# Mutating a minibinder against a Pseudomonas response regulator

The target is a Pseudomonas response regulator containing CheY-like receiver, AAA-type ATPase and DNA-binding domains; the sequence may cover only one domain.

Target: MVEHSQPPHVLVVEDEILLNTVLCEAFREEGFKVSGVNDANEALQLLKACSGKVDLLVTDVRMPGELDGLELGWFVAELWPAVPVLTVSGYTGDARRRPVGPFLAKPFAIESLMFNANRLMARGTDWRE

Starting binder: LEEFIRILKEIRAELQDPQRGVQRVLNLVERLRRRFPERRELAETLQRIASGAQYNAHVARLIVEVNIRRAERELARRRAQ

Predicted complex (target, then binder):
């Protein structure tokens, strides 16, 4: 779906540098504008600076700092409800703590990442449903 | 370009079974390095990941997948000209 002349902007939140780099490269290869940050505080600072004008948040669950990726997602959903959140994780042992949106388990293929990302962005304000 | 894609797809296949495939991955990465010196950084990155103390097959597979997609897009562009 092409609504504007500008590419969609994906914010990738991942503390492992090499994984952050390759996720950003994957989205850039698909034509997205991409910002990569390494923790939840950097993500919130970016979102505040752009007034939530991000088309997708992709966040890992486990990250150092005061907020993990589930908490970041909940906070973003509250402050910027139009921003879809895709959560990725290597573990499901935290099932009692539910992600705000879809969950993608590691290991995942690029195809699965892109399918989920595109589906979330295509749903607009209904992305949580 | 077609051979580059073929070697990457072989590496991807070996990464799906990392317990059997670590030495096979390293052998394929060395072939990639020798055959395509202009892509040396990719081969060196894959070698570092595969021979690291904590082998991370998922990250290696994602790197290979990005490069396959990029190379296939390049091949399609060349065939359209």
């Amino acid at each position: 779906m092409v609504e504007h002349s500008q590419p969609p902007h994906v914010l990738v939140v991942e503390d492992e540098i090499l994984l952050n780099t390759v996720l950003c490269e994957a989205f850039r290869e698909e034509g997205f504008k991409v910002s990569g940050v390494n923790d939840a505080n950097e993500a919130l600072q970016l979102l505040k600076a752009c007034s939530g004008k991000v088309d997708l948040l992709v966040t890992d669950v486990r990250m150092p700092g005061e907020l993990d990726g589930l908490e970041l997602g909940w906070f973003v959903a509250e402050l910027w409800p139009a921003v879809p959140v895709l959560t990725v994780s290597g573990y499901t042992g935290d099932a009692r703590r539910r992600p705000v949106g879809p969950f993608l388990a590691k290991p995942f293929a690029i195809e699965s990442l892109m399918f989920n990302a595109n589906r979330l962005m295509a749903r607009g304000t209904d992305w949580r449903e | 370009l077609e051979e580059f894609i073929r070697i990457l797809k072989e590496i991807r296949a070996e990464l799906q079974d990392p317990q059997r495939g670590v030495q096979r991955v390293l052998n394929l990465v060395e072939r990639l390095r020798r055959r395509f010196p202009e892509r040396r950084e990719l081969a060196e990155t894959l070698q570092r990941i595969a021979s690291g103390a904590q082998y991370n097959a998922h990250v290696a597979r994602l790197i290979v997948e990005v490069n396959i997609r990029r190379a296939e897009r390049e091949l399609a562009r060349r065939r359209a000209q």

All structures and outcomes here are model predictions, not experimental results.

## Trial 1

Does mutating binder histidine 58 to methionine make predicted binding stronger or weaker than the starting design's?

Much weaker, so the starting design remains the best so far. His58, in helix 4, rests against target Lys106, Pro107 and Phe108 and hydrogen-bonds to the Phe108 backbone. The variant has no reliable pose, perhaps because methionine cannot reproduce the ring's shape or hydrogen bonding.

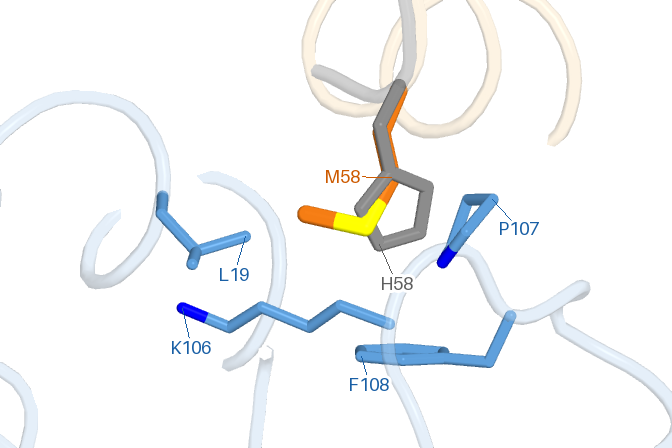
Histidine 58 to methionine near target Lys106, Pro107 and Phe108, with the old side chain gray, the new one orange and target residues blue. In every panel, a dashed line is a polar contact in that particular model; a bond that most other predictions lack is treated as absent in the text.

## Trial 2

Does the binder gain or lose predicted affinity with valine 66 to glutamate and arginine 69 to valine?

It loses a great deal, and both mutations are dropped. In helix 4, Val66 touches target Ala26 and Ile110, while Arg69 touches Ile110 and forms a salt bridge with Glu30. The variant cannot be placed confidently. Putting a charge against nonpolar residues and removing a salt bridge could each be costly.

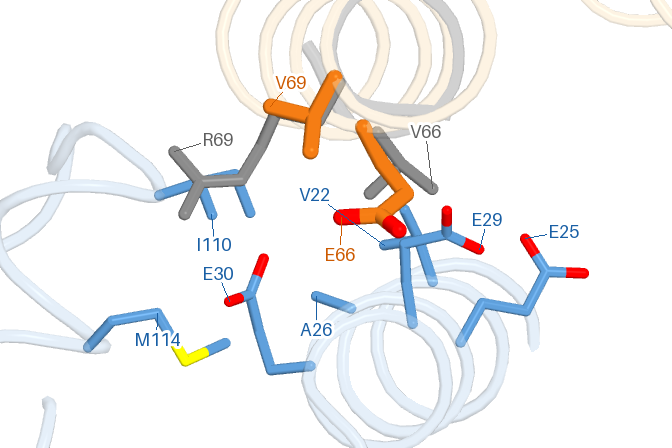
Valine 66 to glutamate and arginine 69 to valine, overlaid on the earlier pose near target Ala26, Glu30 and Ile110.

## Trial 3

What is the verdict on binder histidine 58 to glutamine with valine 59 to isoleucine?

Unfavorable, with far weaker predicted binding and no dependable pose. Glutamine can hydrogen-bond but lacks the ring that His58 sets against the target's loop. Isoleucine may crowd target Leu18 and Leu19, which Val59 touches from helix 4. Neither mutation is kept.

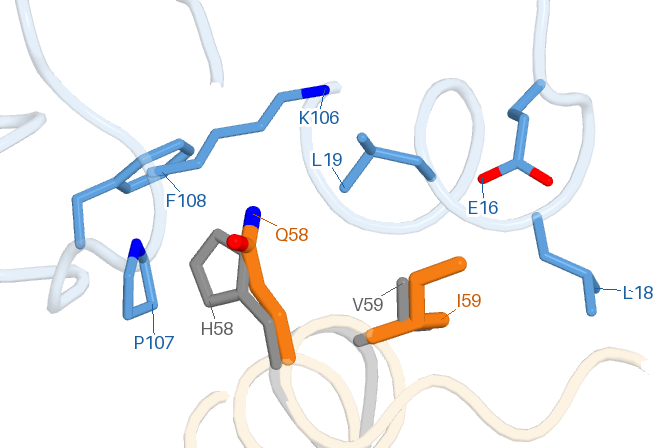
Histidine 58 to glutamine and valine 59 to isoleucine near target Leu18, Leu19 and Phe108.

## Trial 4

How would binding shift if the binder took on isoleucine 63 to valine, glutamate 65 to leucine, arginine 70 to tyrosine and arginine 73 to tyrosine?

It is predicted to weaken sharply, so all are discarded. Along helix 4, Ile63 touches target Val22, and Glu65 lies against Ala109 and Ile110, hydrogen-bonding to the latter's backbone. Both arginines pair with target Glu29, and Arg73 also with Glu30. Tyrosines cannot supply those positive charges, which may help explain why no convincing pose emerges.

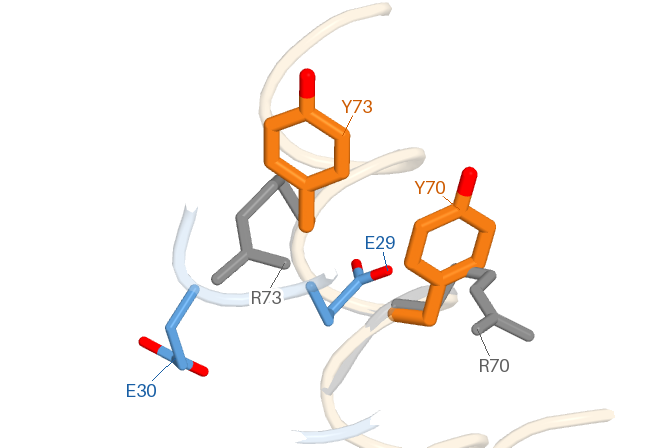
Arginine 70 to tyrosine and arginine 73 to tyrosine, overlaid on the earlier pose near target Glu29 and Glu30.

## Trial 5

Is predicted binding stronger or weaker with binder histidine 58 to glutamine and arginine 69 to tyrosine?

Far weaker, and the pair is set aside. The binder gives up both the ring beside target Pro107 and the charge paired with Glu30. With the pose uncertain and two positions changed, neither loss can be singled out.

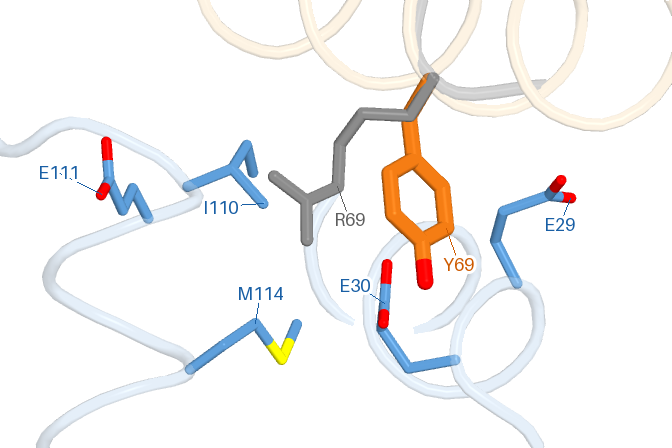
Arginine 69 to tyrosine, overlaid on the earlier pose near target Glu30 and Ile110.

## Trial 6

Do binder valine 59 to threonine and glutamate 65 to glycine raise or lower predicted affinity?

They lower it greatly and are not retained. The model finds no trustworthy pose. Threonine would bring a hydroxyl to target Leu18 and Leu19, while glycine removes the side chain beside Ala109 and Ile110 and may loosen helix 4.

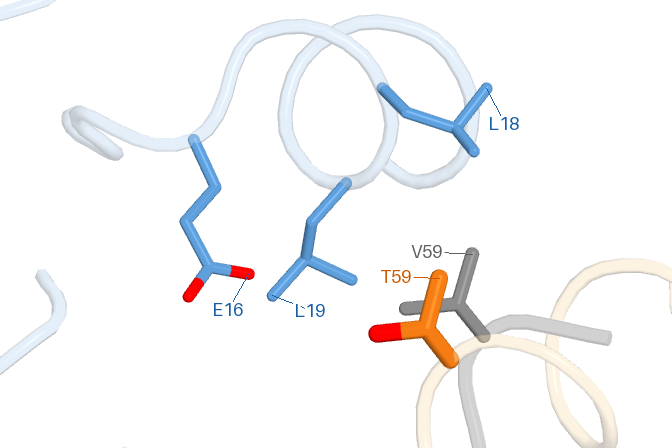
Valine 59 to threonine near target Glu16, Leu18 and Leu19.

## Trial 7

How does the model judge binder valine 59 to tyrosine with arginine 61 to glutamine?

Unfavorably: predicted binding is much weaker, the pose is unresolved, and both are dropped. Tyrosine may be too bulky for Val59's place against the target's leucines. Arg61, in helix 4, hydrogen-bonds to the target's Phe108 backbone, which the shorter glutamine might not reach.

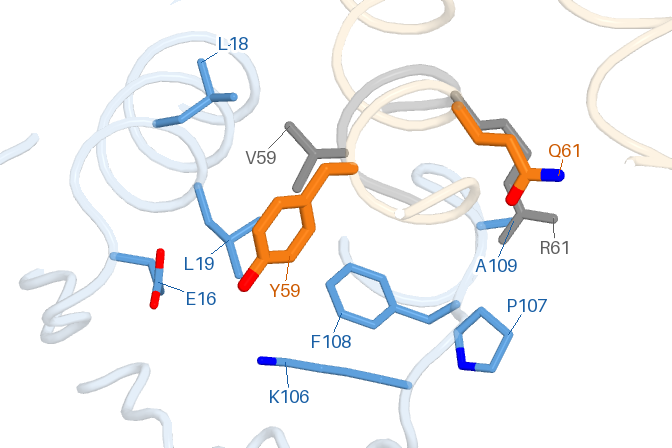
Valine 59 to tyrosine and arginine 61 to glutamine near target Leu18, Leu19 and Phe108.

## Trial 8

What would happen to binding with binder arginine 61 to methionine and leucine 62 to lysine?

It would probably weaken severely, so neither is adopted. Leu62, in helix 4, nestles among target Val22, Phe108 and Ile110, an oily setting ill suited to lysine's charge. Methionine also lacks arginine's hydrogen-bond donors. Either change could account for the lack of a reliable pose.

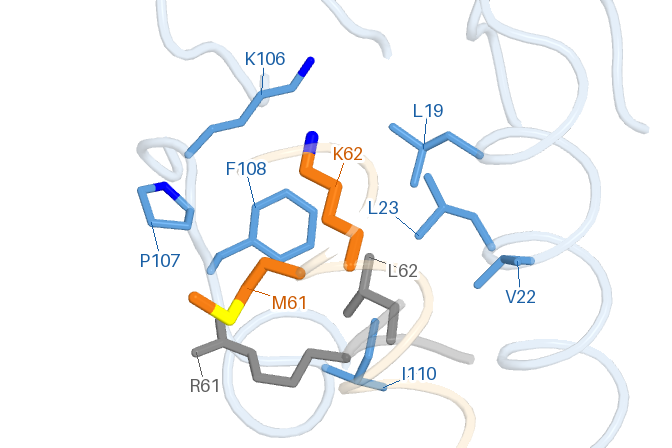
Arginine 61 to methionine and leucine 62 to lysine near target Val22, Phe108 and Ile110.

## Trial 9

Stronger or weaker: what is predicted for binder leucine 62 to isoleucine, isoleucine 63 to valine, valine 66 to glutamate and arginine 70 to glutamate?

Much weaker, with no settled pose, and the starting design stays. The first two mutations reshape the side chains touching target Val22. The others bring negative charges toward an acidic target helix, where Glu70 could repel Arg70's former partner, Glu29.

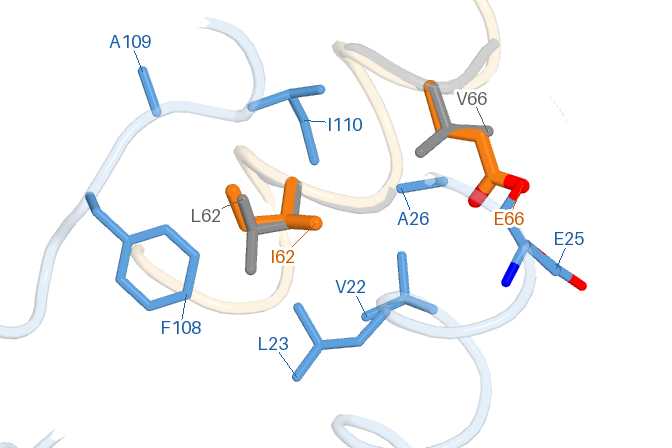
Leucine 62 to isoleucine and valine 66 to glutamate, overlaid on the earlier pose near target Val22, Ala26 and Ile110.

## Trial 10

Is predicted affinity gained or lost with binder glutamate 65 to arginine and arginine 70 to isoleucine?

Much is lost, and both mutations are rejected. Arginine's side chain cannot accept a hydrogen bond from the target's Ile110 backbone as glutamate's can, and isoleucine cannot form a salt bridge with Glu29. These are only plausible causes, since the variant's placement is uncertain.

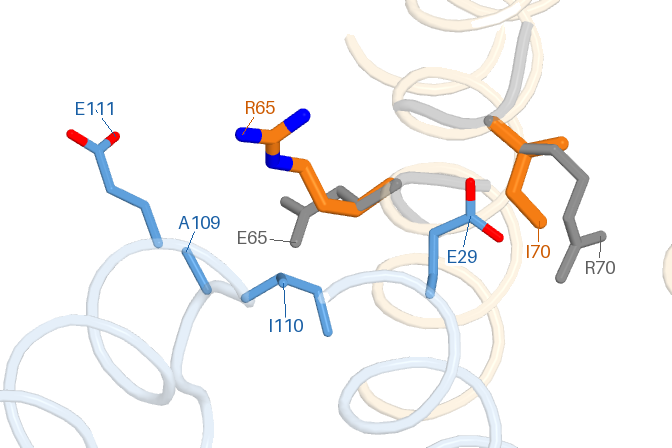
Glutamate 65 to arginine and arginine 70 to isoleucine, overlaid on the earlier pose near target Glu29 and Ile110.

## Trial 11

What is the verdict on binder threonine 45 to arginine with valine 66 to isoleucine?

Favorable: predicted binding improves, and this becomes the best design so far. Thr45, in helix 3, has no steady target contact, whereas Arg45 forms a salt bridge with target Glu25. Ile66 keeps valine's contacts with Ala26 and Ile110 and also reaches Glu25 and Glu29.

Together these gains appear to outweigh some losses. Binder Ile49 leaves target Leu18, Arg70 no longer lies against Glu29, and Arg73 loses its hydrogen bond to the Glu29 backbone, though both arginines keep their salt bridges.

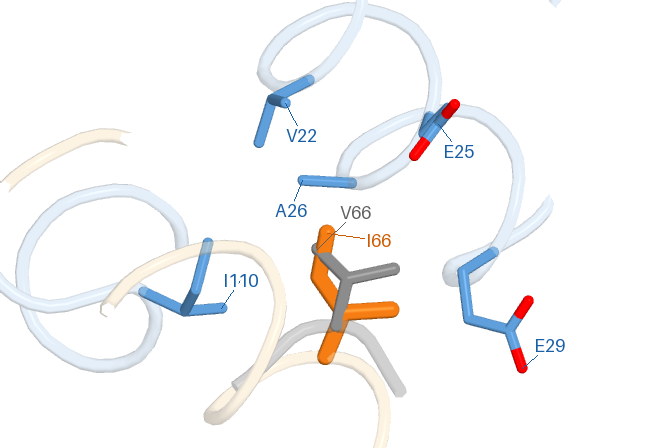
Valine 66 to isoleucine near target Glu25, Ala26, Glu29 and Ile110.

## Trial 12

How would binding shift if the best design so far took on glutamine 19 to glycine, asparagine 27 to aspartate, phenylalanine 36 to histidine and asparagine 67 to glutamine?

It would probably strengthen, and all four are carried forward. Positions 19 and 36 sit in loops, 27 in helix 2 and 67 in helix 4; none steadily touches the target before or after. Binder Arg70 settles back against target Glu29, but the contacts otherwise leave the gain unexplained.

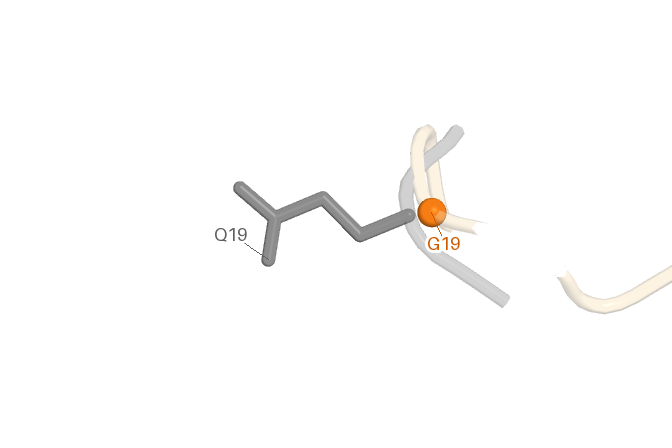
Glutamine 19 to glycine, with no target residue near enough to draw.

## Trial 13

Does binder isoleucine 11 to methionine make predicted binding stronger or weaker?

Stronger, so Met11 joins the best design so far. Neither side chain makes lasting contact with the target from this helix 1 position. Flexible methionine may fit the binder's own fold better, but the contacts offer no explanation.

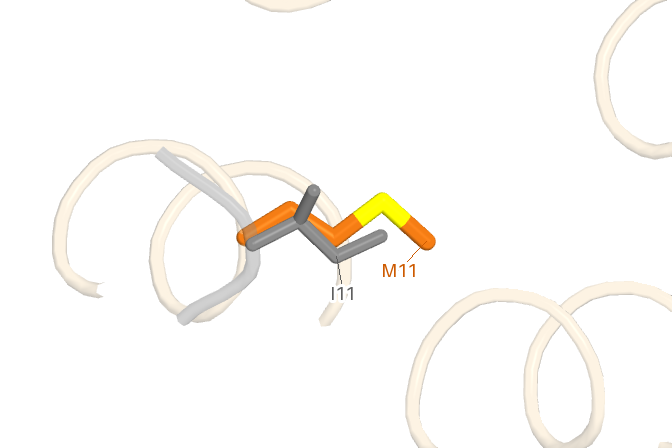
Isoleucine 11 to methionine, with no target residue close enough to show.

## Trial 14

Does the best design so far gain or lose predicted affinity with isoleucine 66 to phenylalanine?

It loses a great deal, so Ile66 stays. Phe66 still touches target Glu25, Ala26 and Glu29, but no longer Ile110. The rigid ring seems unable to fit between Ala26 and Ile110 as the smaller, branched valine and isoleucine do.

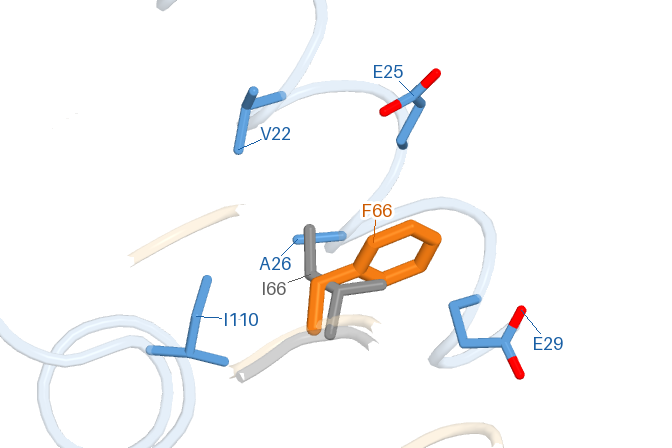
Isoleucine 66 to phenylalanine near target Glu25, Ala26, Glu29 and Ile110.

## Trial 15

How does the model rate binder histidine 58 to proline with arginine 69 to histidine?

Poorly, with far weaker predicted binding and no credible pose; both are discarded. Proline offers no side-chain hydrogen bond to target Phe108 and may distort helix 4. Histidine, short and mostly neutral, is an unlikely substitute for arginine opposite Glu30.

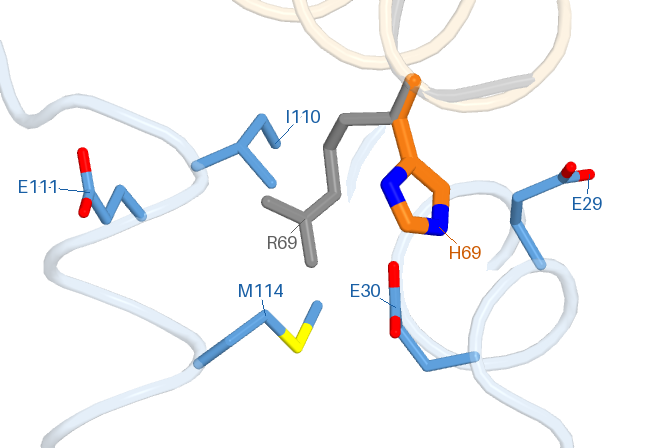
Arginine 69 to histidine, overlaid on the earlier pose near target Glu30 and Ile110.

## Trial 16

How would binding respond to binder isoleucine 68 to methionine?

It would probably not shift, and Ile68 stays. Although this position belongs to helix 4, neither residue steadily touches the target, which may be why a nonpolar swap is tolerated.

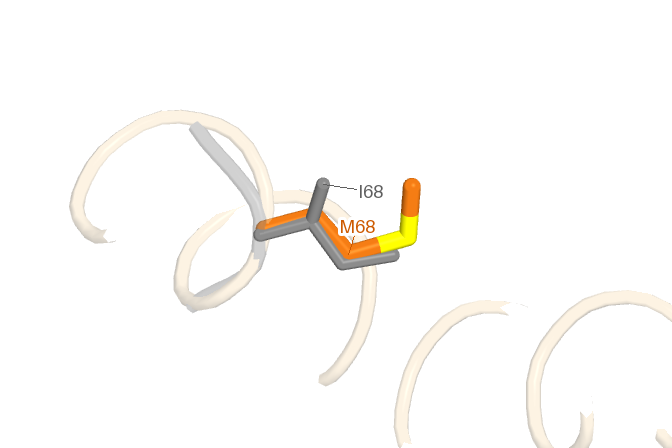
Isoleucine 68 to methionine, with no target residue near enough to draw.

## Trial 17

Is predicted binding stronger or weaker with binder arginine 45 to tyrosine, arginine 61 to phenylalanine, leucine 62 to phenylalanine and arginine 70 to glutamine?

Far weaker, and none is kept. The variant has no dependable pose. It removes the arginines that engage target Glu25, Glu29 and the Phe108 backbone, and Phe62 may overfill leucine's place among Val22, Phe108 and Ile110.

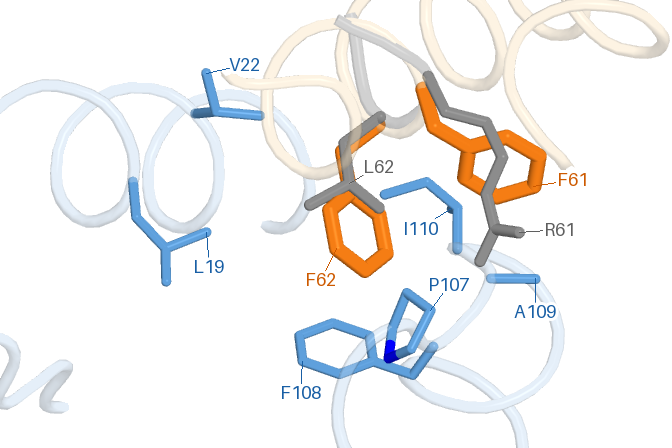
Arginine 61 to phenylalanine and leucine 62 to phenylalanine, overlaid on the earlier pose near target Val22, Phe108 and Ile110.

## Trial 18

Does predicted affinity rise or fall with binder glycine 19 to glutamine, asparagine 56 to valine, alanine 57 to valine and arginine 61 to leucine?

It falls steeply, so all are dropped. Leu61 loses arginine's hydrogen bond to target Phe108, and binder Arg45 parts from Glu25. Val56, in a loop, loses asparagine's faint contact with target Glu16, while position 57, in helix 4, still makes no steady contact.

New contacts do form: binder Gln19 touches target Pro107, binder Tyr55 touches Glu16 and hydrogen-bonds to the Leu19 backbone, and binder Arg70 pairs with Glu25. They apparently cannot compensate.

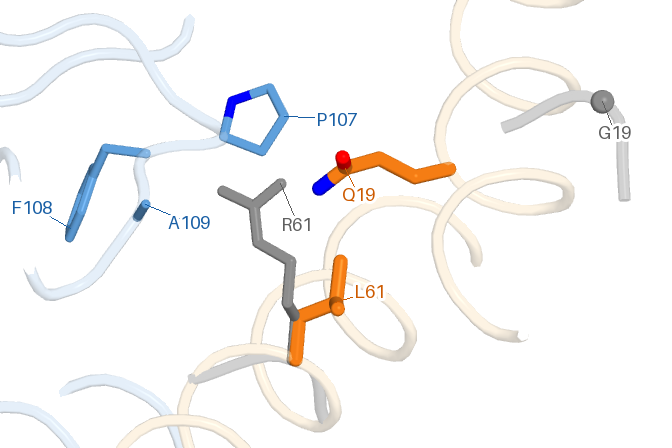
Glycine 19 to glutamine and arginine 61 to leucine near target Pro107, Phe108 and Ala109.

## Trial 19

What is the verdict on binder glutamine 47 to histidine?

Neutral: predicted binding is about the same, and Gln47 stays. Neither polar side chain steadily reaches the target from this helix 3 position, consistent with the lack of effect.

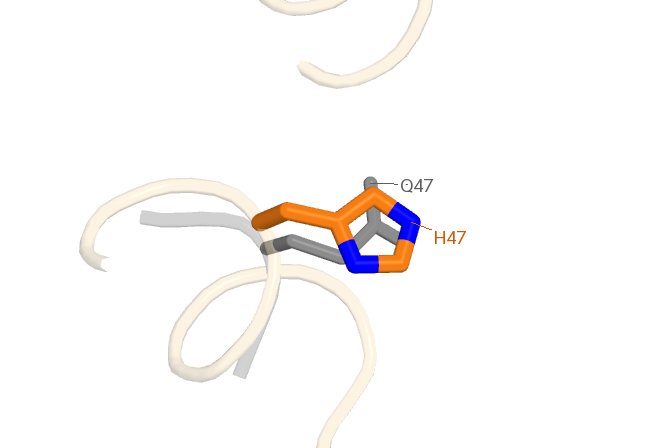
Glutamine 47 to histidine, with no target residue close enough to show.

## What this target wants from a binder

The best design overall comes from trial 13 and carries Met11, Gly19, Asp27, His36, Arg45, Ile66 and Gln67. It has a confidently modelled interface and is predicted to bind far better than the starting design.

Final binder: LEEFIRILKEMRAELQDPGRGVQRVLDLVERLRRRHPERRELAERLQRIASGAQYNAHVARLIVEIQIRRAERELARRRAQ

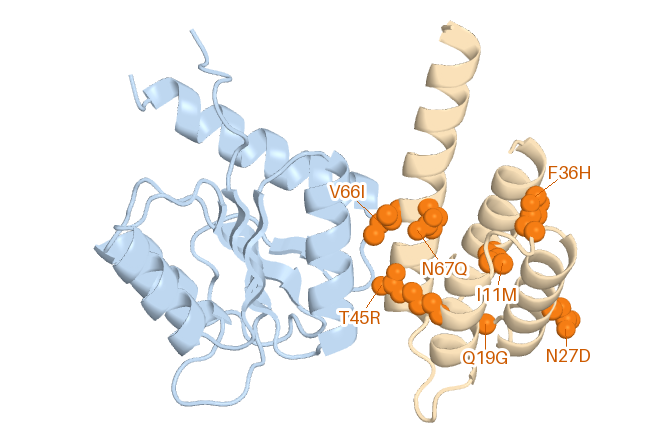
The final complex, with the target pale blue, the binder pale orange and side chains that differ from the start as orange spheres.

The predictions favor a binder whose helix 4 presents medium-sized nonpolar side chains: Val59 to target Leu18 and Leu19, Leu62 and Ile63 to Val22, and Ile66 to Ala26 and Ile110. They favor hydrogen bonds to the target's backbone, from binder His58 and Arg61 at Phe108 and from Glu65 at Ile110. They also favor arginines at binder positions 45, 69, 70 and 73, facing target Glu25, Glu29 and Glu30.

The clearest things to avoid, each tested alone, are methionine at binder position 58 and phenylalanine at 66. Charges in the nonpolar patch and replacement of the interface arginines also fare badly in the predictions, though only alongside other mutations. Positions away from the interface leave more freedom, and some changes there improve predicted binding.